# Designing an antibody Fv against a LuxR family regulator

The target is a LuxR family transcriptional regulator from Embleya.

Target sequence (residues cited without a prefix): MDKLSLRTATKEQLASARSTSSGRSSVAMPGGSRRQLRQTLIALTAGNALDRHENPGEASLIVLTGHIRLSAGDDSVEGTSGDLLVVPEEPHTVEAVEDSAVILTVGTSGTTAGA

Starting Fv (heavy chain H:, light chain L:, each numbered sequentially): VH: EVKLEESGGGLVQPGGSMKLSCAASGFPLSNMWVDWVRQSPEKGLEWVAEIKTKIMSFAIHYAESVKGRFTVSRDDSKSSVYLQMNSLRAEDTGIYYCSGQLFHYWGQGTLVTVSA VL: QVVLTQSPGIMSASPGEKVTITCSASSSVEEIYWFQQKPGTSPKLWIYSTDNLKSGVPARFRGSGSGTSYSLTISRMEAEDAATYYCQQNRKRPYTFGGGTKLEIK

All structures and binding outcomes here are computed predictions, and none has been tested by experiment.

## Mutant 1

Problem. H:H104→Y replaces a CDR-H3 histidine that rests against V97. Is the mutant predicted to bind at least as well as its parent, the starting design?

Solution. Yes, it surpasses it in the prediction and becomes the new parent. Tyrosine keeps the V97 contact and adds packing and hydrogen bonds with H67 and E98, although L:E30 slips off V77. The longer side chain probably bridges a gap that histidine cannot.

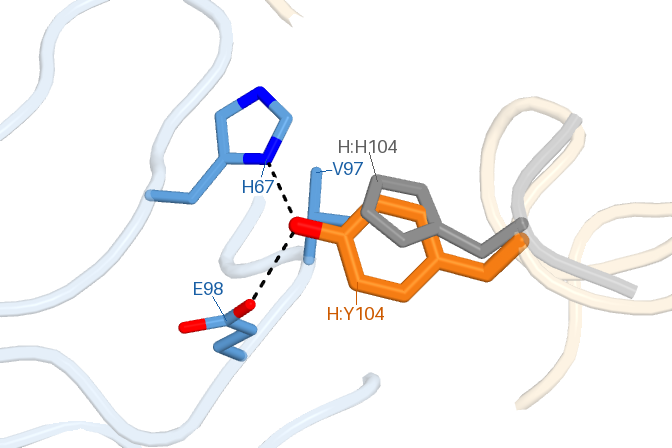
H:H104→Y beside H67, V97 and E98, with the old side chain gray, the new one orange and target residues blue. Dashes in these pictures mark polar contacts in a single prediction; the discussion ignores those that don't recur across predictions.

## Mutant 2

Problem. H:L102→D changes a CDR-H3 leucine lying against R69 and V97. Is predicted binding better afterward?

Solution. No, it is computed to be far worse, and the parent stays. No reliable pose emerges. Aspartate presumably sacrifices nonpolar packing and places a charge where water has poor access.

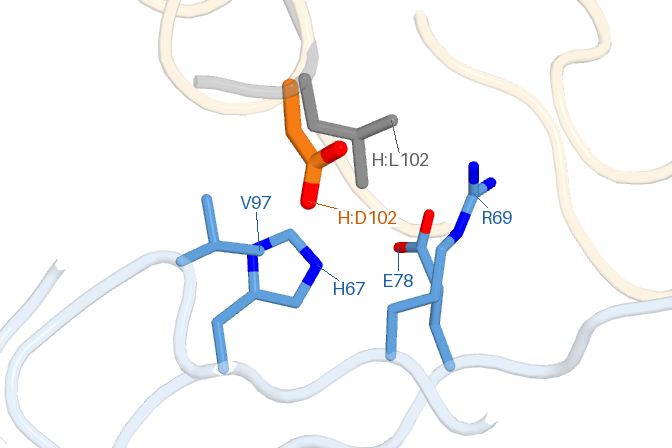
H:L102→D overlaid on the parent's pose, with H67, R69, E78 and V97.

## Mutant 3

Problem. Consider L:Y33→W/L:N90→I. In CDR-L1, L:Y33 hydrogen-bonds to H67 and E78; in CDR-L3, L:N90 bonds to R69 through side chain and backbone. If built, would this mutant beat the parent?

Solution. Probably not; they are predicted to be about even, and the parent is kept. Both new side chains touch E78, and tryptophan also meets H67, but the old side-chain hydrogen bonds vanish. Added packing may offset them, though neither swap is assessed alone.

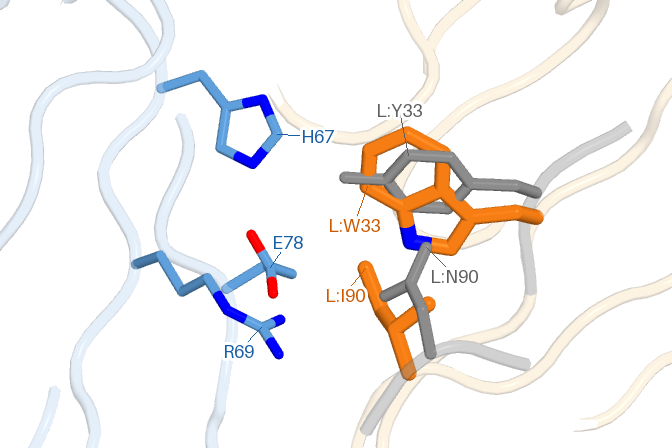
L:Y33→W/L:N90→I with H67, R69 and E78.

## Mutant 4

Problem. L:E31→D shortens a CDR-L1 glutamate that hydrogen-bonds to the backbone of E78 while lying near its negative side chain. Is this a predicted upgrade or downgrade?

Solution. A predicted upgrade, and it is carried forward. Aspartate only grazes E78. Easing the repulsion between the two acids is likely worth more than the lost hydrogen bond.

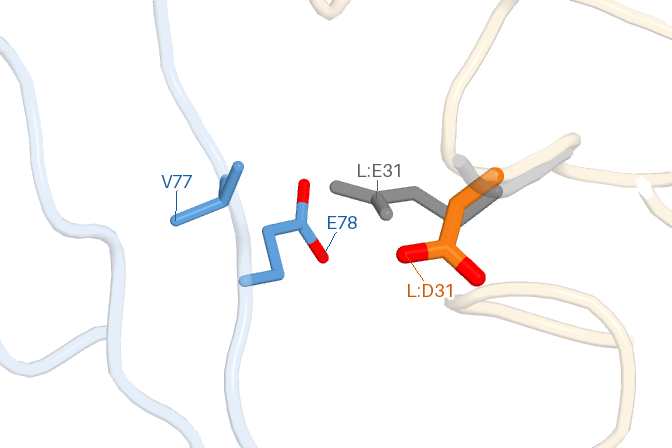
L:E31→D beside V77 and E78.

## Mutant 5

Problem. L:Y48→R replaces a framework tyrosine that leans on H67 and T80. Is any binding penalty expected?

Solution. Yes, a penalty is predicted, so tyrosine stays. Arginine hydrogen-bonds to H67 and forms a salt bridge with E98, but both this position and L:N52 lose their packing against T80. A flexible side chain's salt bridge may be poor compensation for the ring's fit.

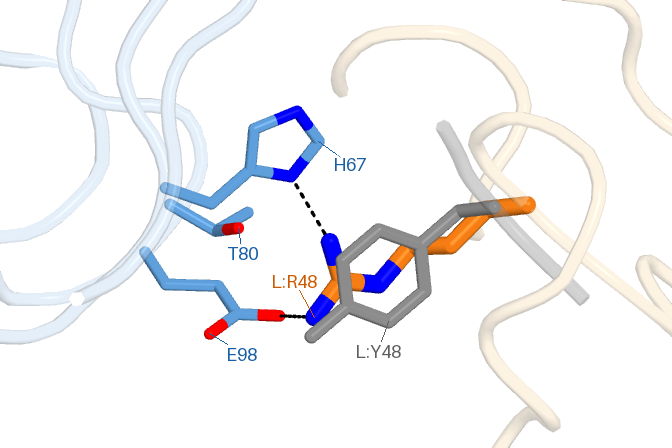
L:Y48→R with H67, T80 and E98.

## Mutant 6

Problem. H:Y104→T/L:R91→L changes the tyrosine spanning H67, V97 and E98, and a CDR-L3 arginine hydrogen-bonded to S76. Does the mutant at least match the parent in predicted binding?

Solution. No, it is predicted to fall far short and is dropped. The binder shifts on the target: H:T104 bonds to H53, while L:L91 meets S22 and R24. Disturbing two attachment points may unseat the original pose, but the blame cannot be divided between them.

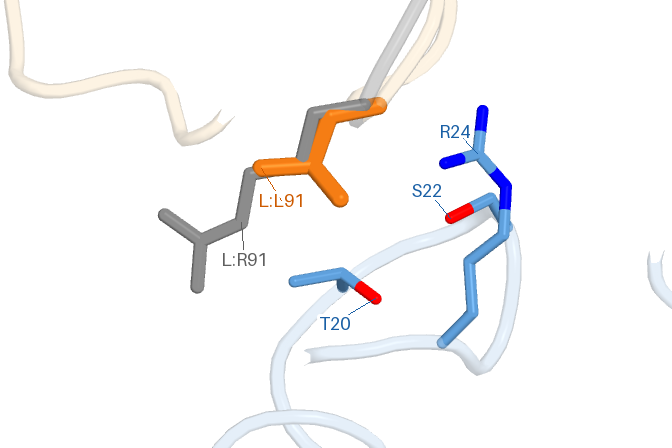
L:R91→L with T20, S22 and R24, the parent overlaid on the mutant's pose.

## Mutant 7

Problem. L:R91→H changes only the arginine, whose backbone pairs with that of S76 in a target strand. Does modeled binding improve, or not?

Solution. It is about unchanged in the model, and arginine is retained. Histidine loses the backbone pairing but hydrogen-bonds to S76 and lies against V77 and E78, which may compensate.

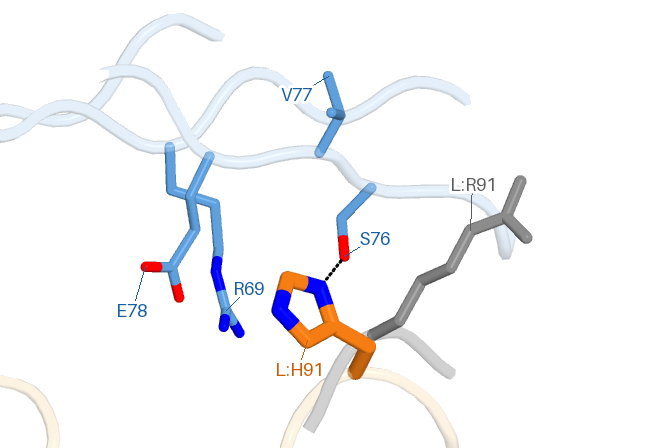
L:R91→H among R69, S76, V77 and E78.

## Mutant 8

Problem. L:K92→D reverses the charge of a CDR-L3 lysine that only brushes D74 and D75. Would this mutant be expected to outbind the parent?

Solution. Probably not; it is predicted to be far weaker and is discarded. The model finds no dependable pose. Repulsion from the two target aspartates is a likely cause, since charges interact without close contact.

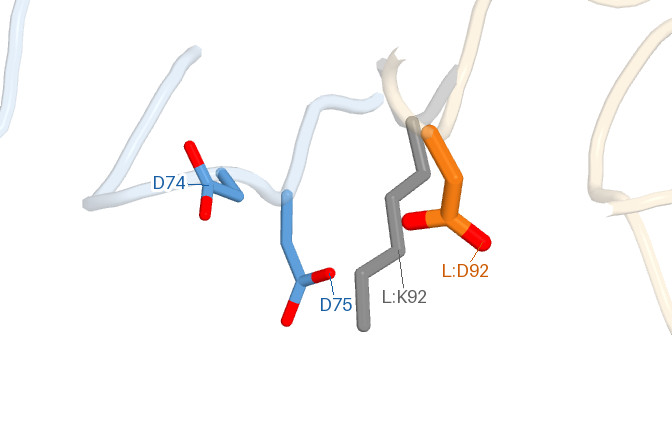
L:K92→D overlaid on the parent's pose, near D74 and D75.

## Mutant 9

Problem. L:N90→H replaces the CDR-L3 asparagine whose side chain and backbone both bond to R69. For predicted binding, is that a step up or down?

Solution. A predicted step up, giving a new parent. The backbone now bonds to both R69 and S76, and the side chain switches to E78. Histidine probably helps by offering this acid a hydrogen bond that neither asparagine nor isoleucine makes.

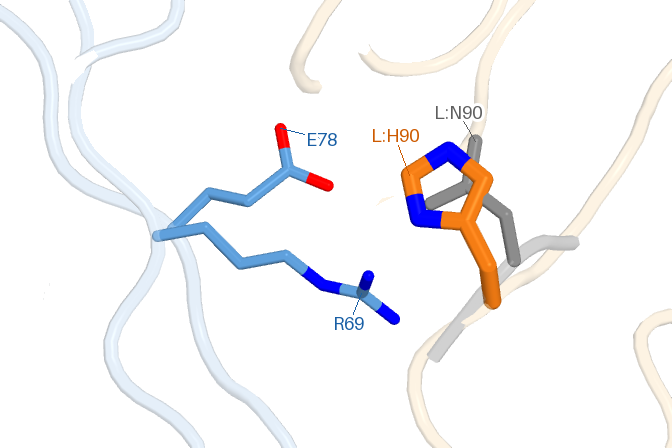
L:N90→H with R69 and E78.

## Mutant 10

Problem. L:R91→N shortens the arginine, which now bonds to the S76 backbone and rests on V77. Is there any cost to computed binding?

Solution. Yes, there is a computed cost, and the parent stands. Asparagine keeps the S76 bonds but loses V77. Its shorter reach may matter, though that one contact is an uncertain explanation.

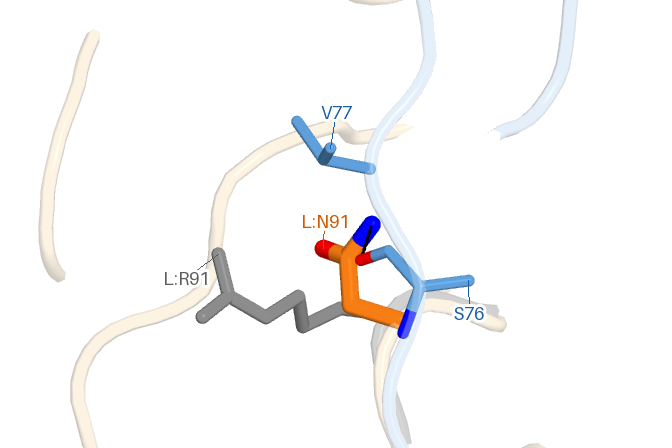
L:R91→N beside S76 and V77.

## Mutant 11

Problem. L:R91→Y puts a large ring in place of the same arginine at S76 and V77. Does predicted binding clear the bar set by the parent?

Solution. No, the prediction falls far below it, so arginine remains. Tyrosine keeps the backbone pairing and touches both residues, but loses the side-chain bond to S76. These modest changes do not explain so large a drop.

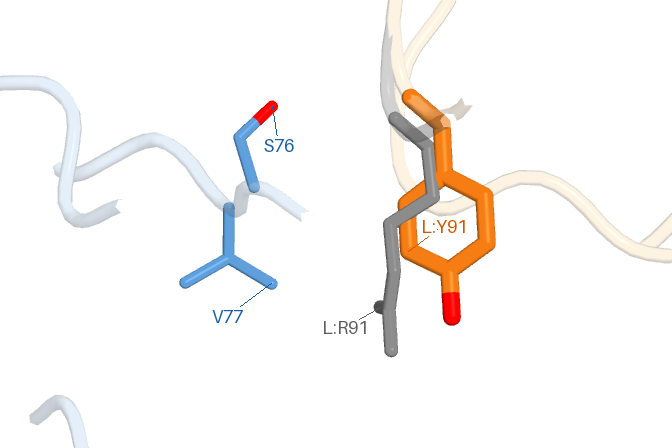
L:R91→Y beside S76 and V77.

## Mutant 12

Problem. H:F27→L/L:R91→M replaces a CDR-H1 phenylalanine touching A46, along with the arginine at S76 and V77. Is binding predicted to be better after these swaps?

Solution. No, it is predicted to be much worse, and neither is kept. Leucine finds no lasting contact. Methionine preserves the S76 backbone pairing and lies against E78, but makes no side-chain hydrogen bond. Either swap, or both, could be responsible.

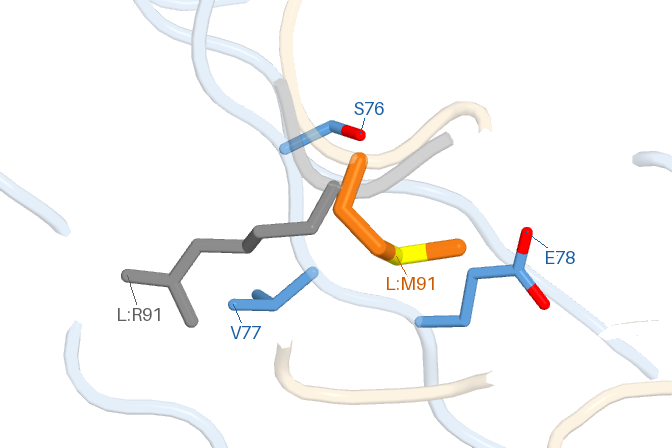
L:R91→M with S76, V77 and E78.

## Mutant 13

Problem. H:M56→L/L:E30→T changes a CDR-H2 methionine resting on A49 and E95, and a CDR-L1 glutamate that scarcely reaches V77. Once made, would the mutant outdo the parent?

Solution. Most likely yes, by the prediction, and both swaps are carried forward. Leucine extends the methionine's contacts to D51 and T93, and threonine settles against V77, which L:R91 releases. Closer packing and one less negative charge near an acidic surface may both help, but their shares are unknown.

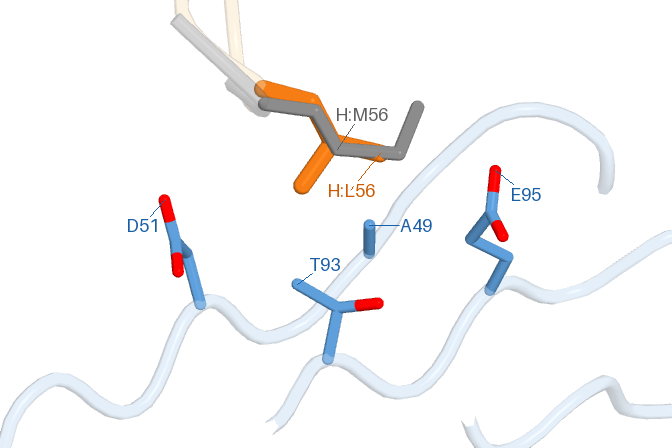
H:M56→L among A49, D51, T93 and E95.

## Mutant 14

Problem. H:W33→K replaces a CDR-H1 tryptophan covering G47, E95, A96 and V97. Does the model make this an upgrade or a downgrade?

Solution. Neither; it is a predicted sideways move, and tryptophan stays. Lysine gives up that packing and sits near the like charge of R69. The contacts do not explain why this is tolerated.

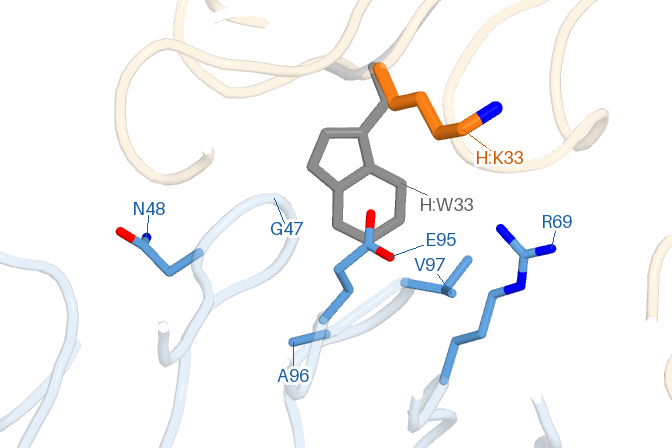
H:W33→K with G47, R69, E95, A96 and V97.

## Mutant 15

Problem. H:Y104→V/L:Y48→D replaces two tyrosines that touch H67, the first also engaging V97 and E98. Is there any predicted penalty?

Solution. None to speak of, and no predicted bonus either, so the parent is kept. Valine hardly reaches V97, aspartate only skims H67, and L:Y33 and L:S49 lose their bonds to H67. Nothing evident accounts for the even result, although L:R91 regains V77.

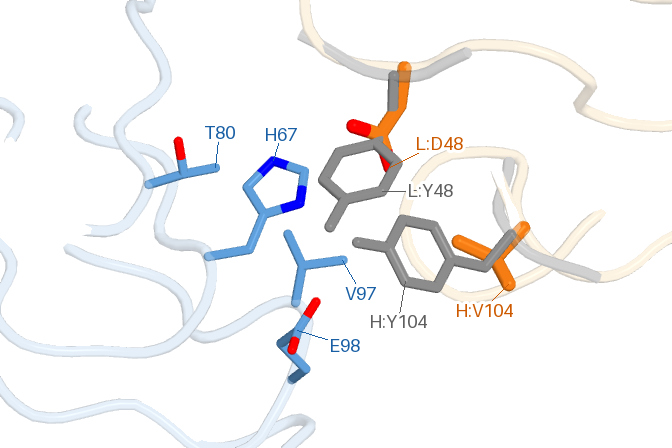
H:Y104→V/L:Y48→D with H67, T80, V97 and E98.

## What the target wants

The best design is mutant 13, which carries H:M56→L/H:H104→Y/L:E30→T/L:E31→D/L:N90→H. It is predicted to bind far better than the start, with a confidently modeled interface.

Final sequence: VH: EVKLEESGGGLVQPGGSMKLSCAASGFPLSNMWVDWVRQSPEKGLEWVAEIKTKILSFAIHYAESVKGRFTVSRDDSKSSVYLQMNSLRAEDTGIYYCSGQLFYYWGQGTLVTVSA VL: QVVLTQSPGIMSASPGEKVTITCSASSSVTDIYWFQQKPGTSPKLWIYSTDNLKSGVPARFRGSGSGTSYSLTISRMEAEDAATYYCQQHRKRPYTFGGGTKLEIK

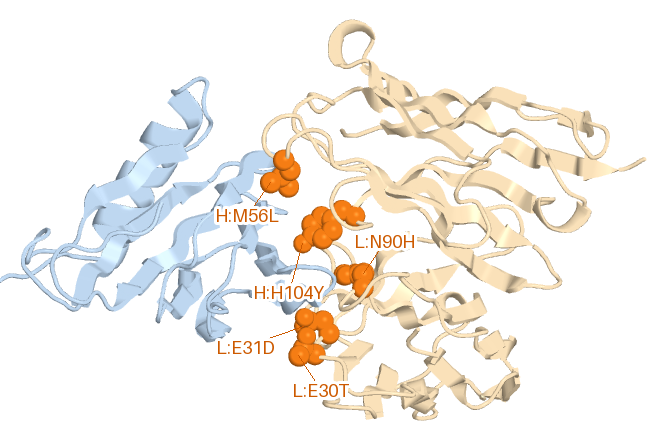
The final complex, with the target pale blue, the binder pale orange and side chains that differ from the start as orange spheres.

On the heavy chain, the predictions favor nonpolar leucine at H:102 against R69 and V97, and tyrosine over histidine at H:104, reaching H67 and E98. Leucine at H:56, over A49 and T93, is favored in combination with threonine at L:30, against V77.

On the light chain, they favor side chains suited to the acidic stretch from D74 to E78: histidine at L:90 to bond with E78, the shorter aspartate at L:31 to keep clear of it, and lysine at L:92 near D74 and D75. At L:91, beside S76, arginine or histidine does best.

The predictions argue against aspartate at H:102 or L:92, asparagine or tyrosine at L:91, and arginine at L:48. They also caution against judging by contacts alone: a mutant with new salt bridges can fare worse, while one that loses the broad packing of H:W33 can hold level.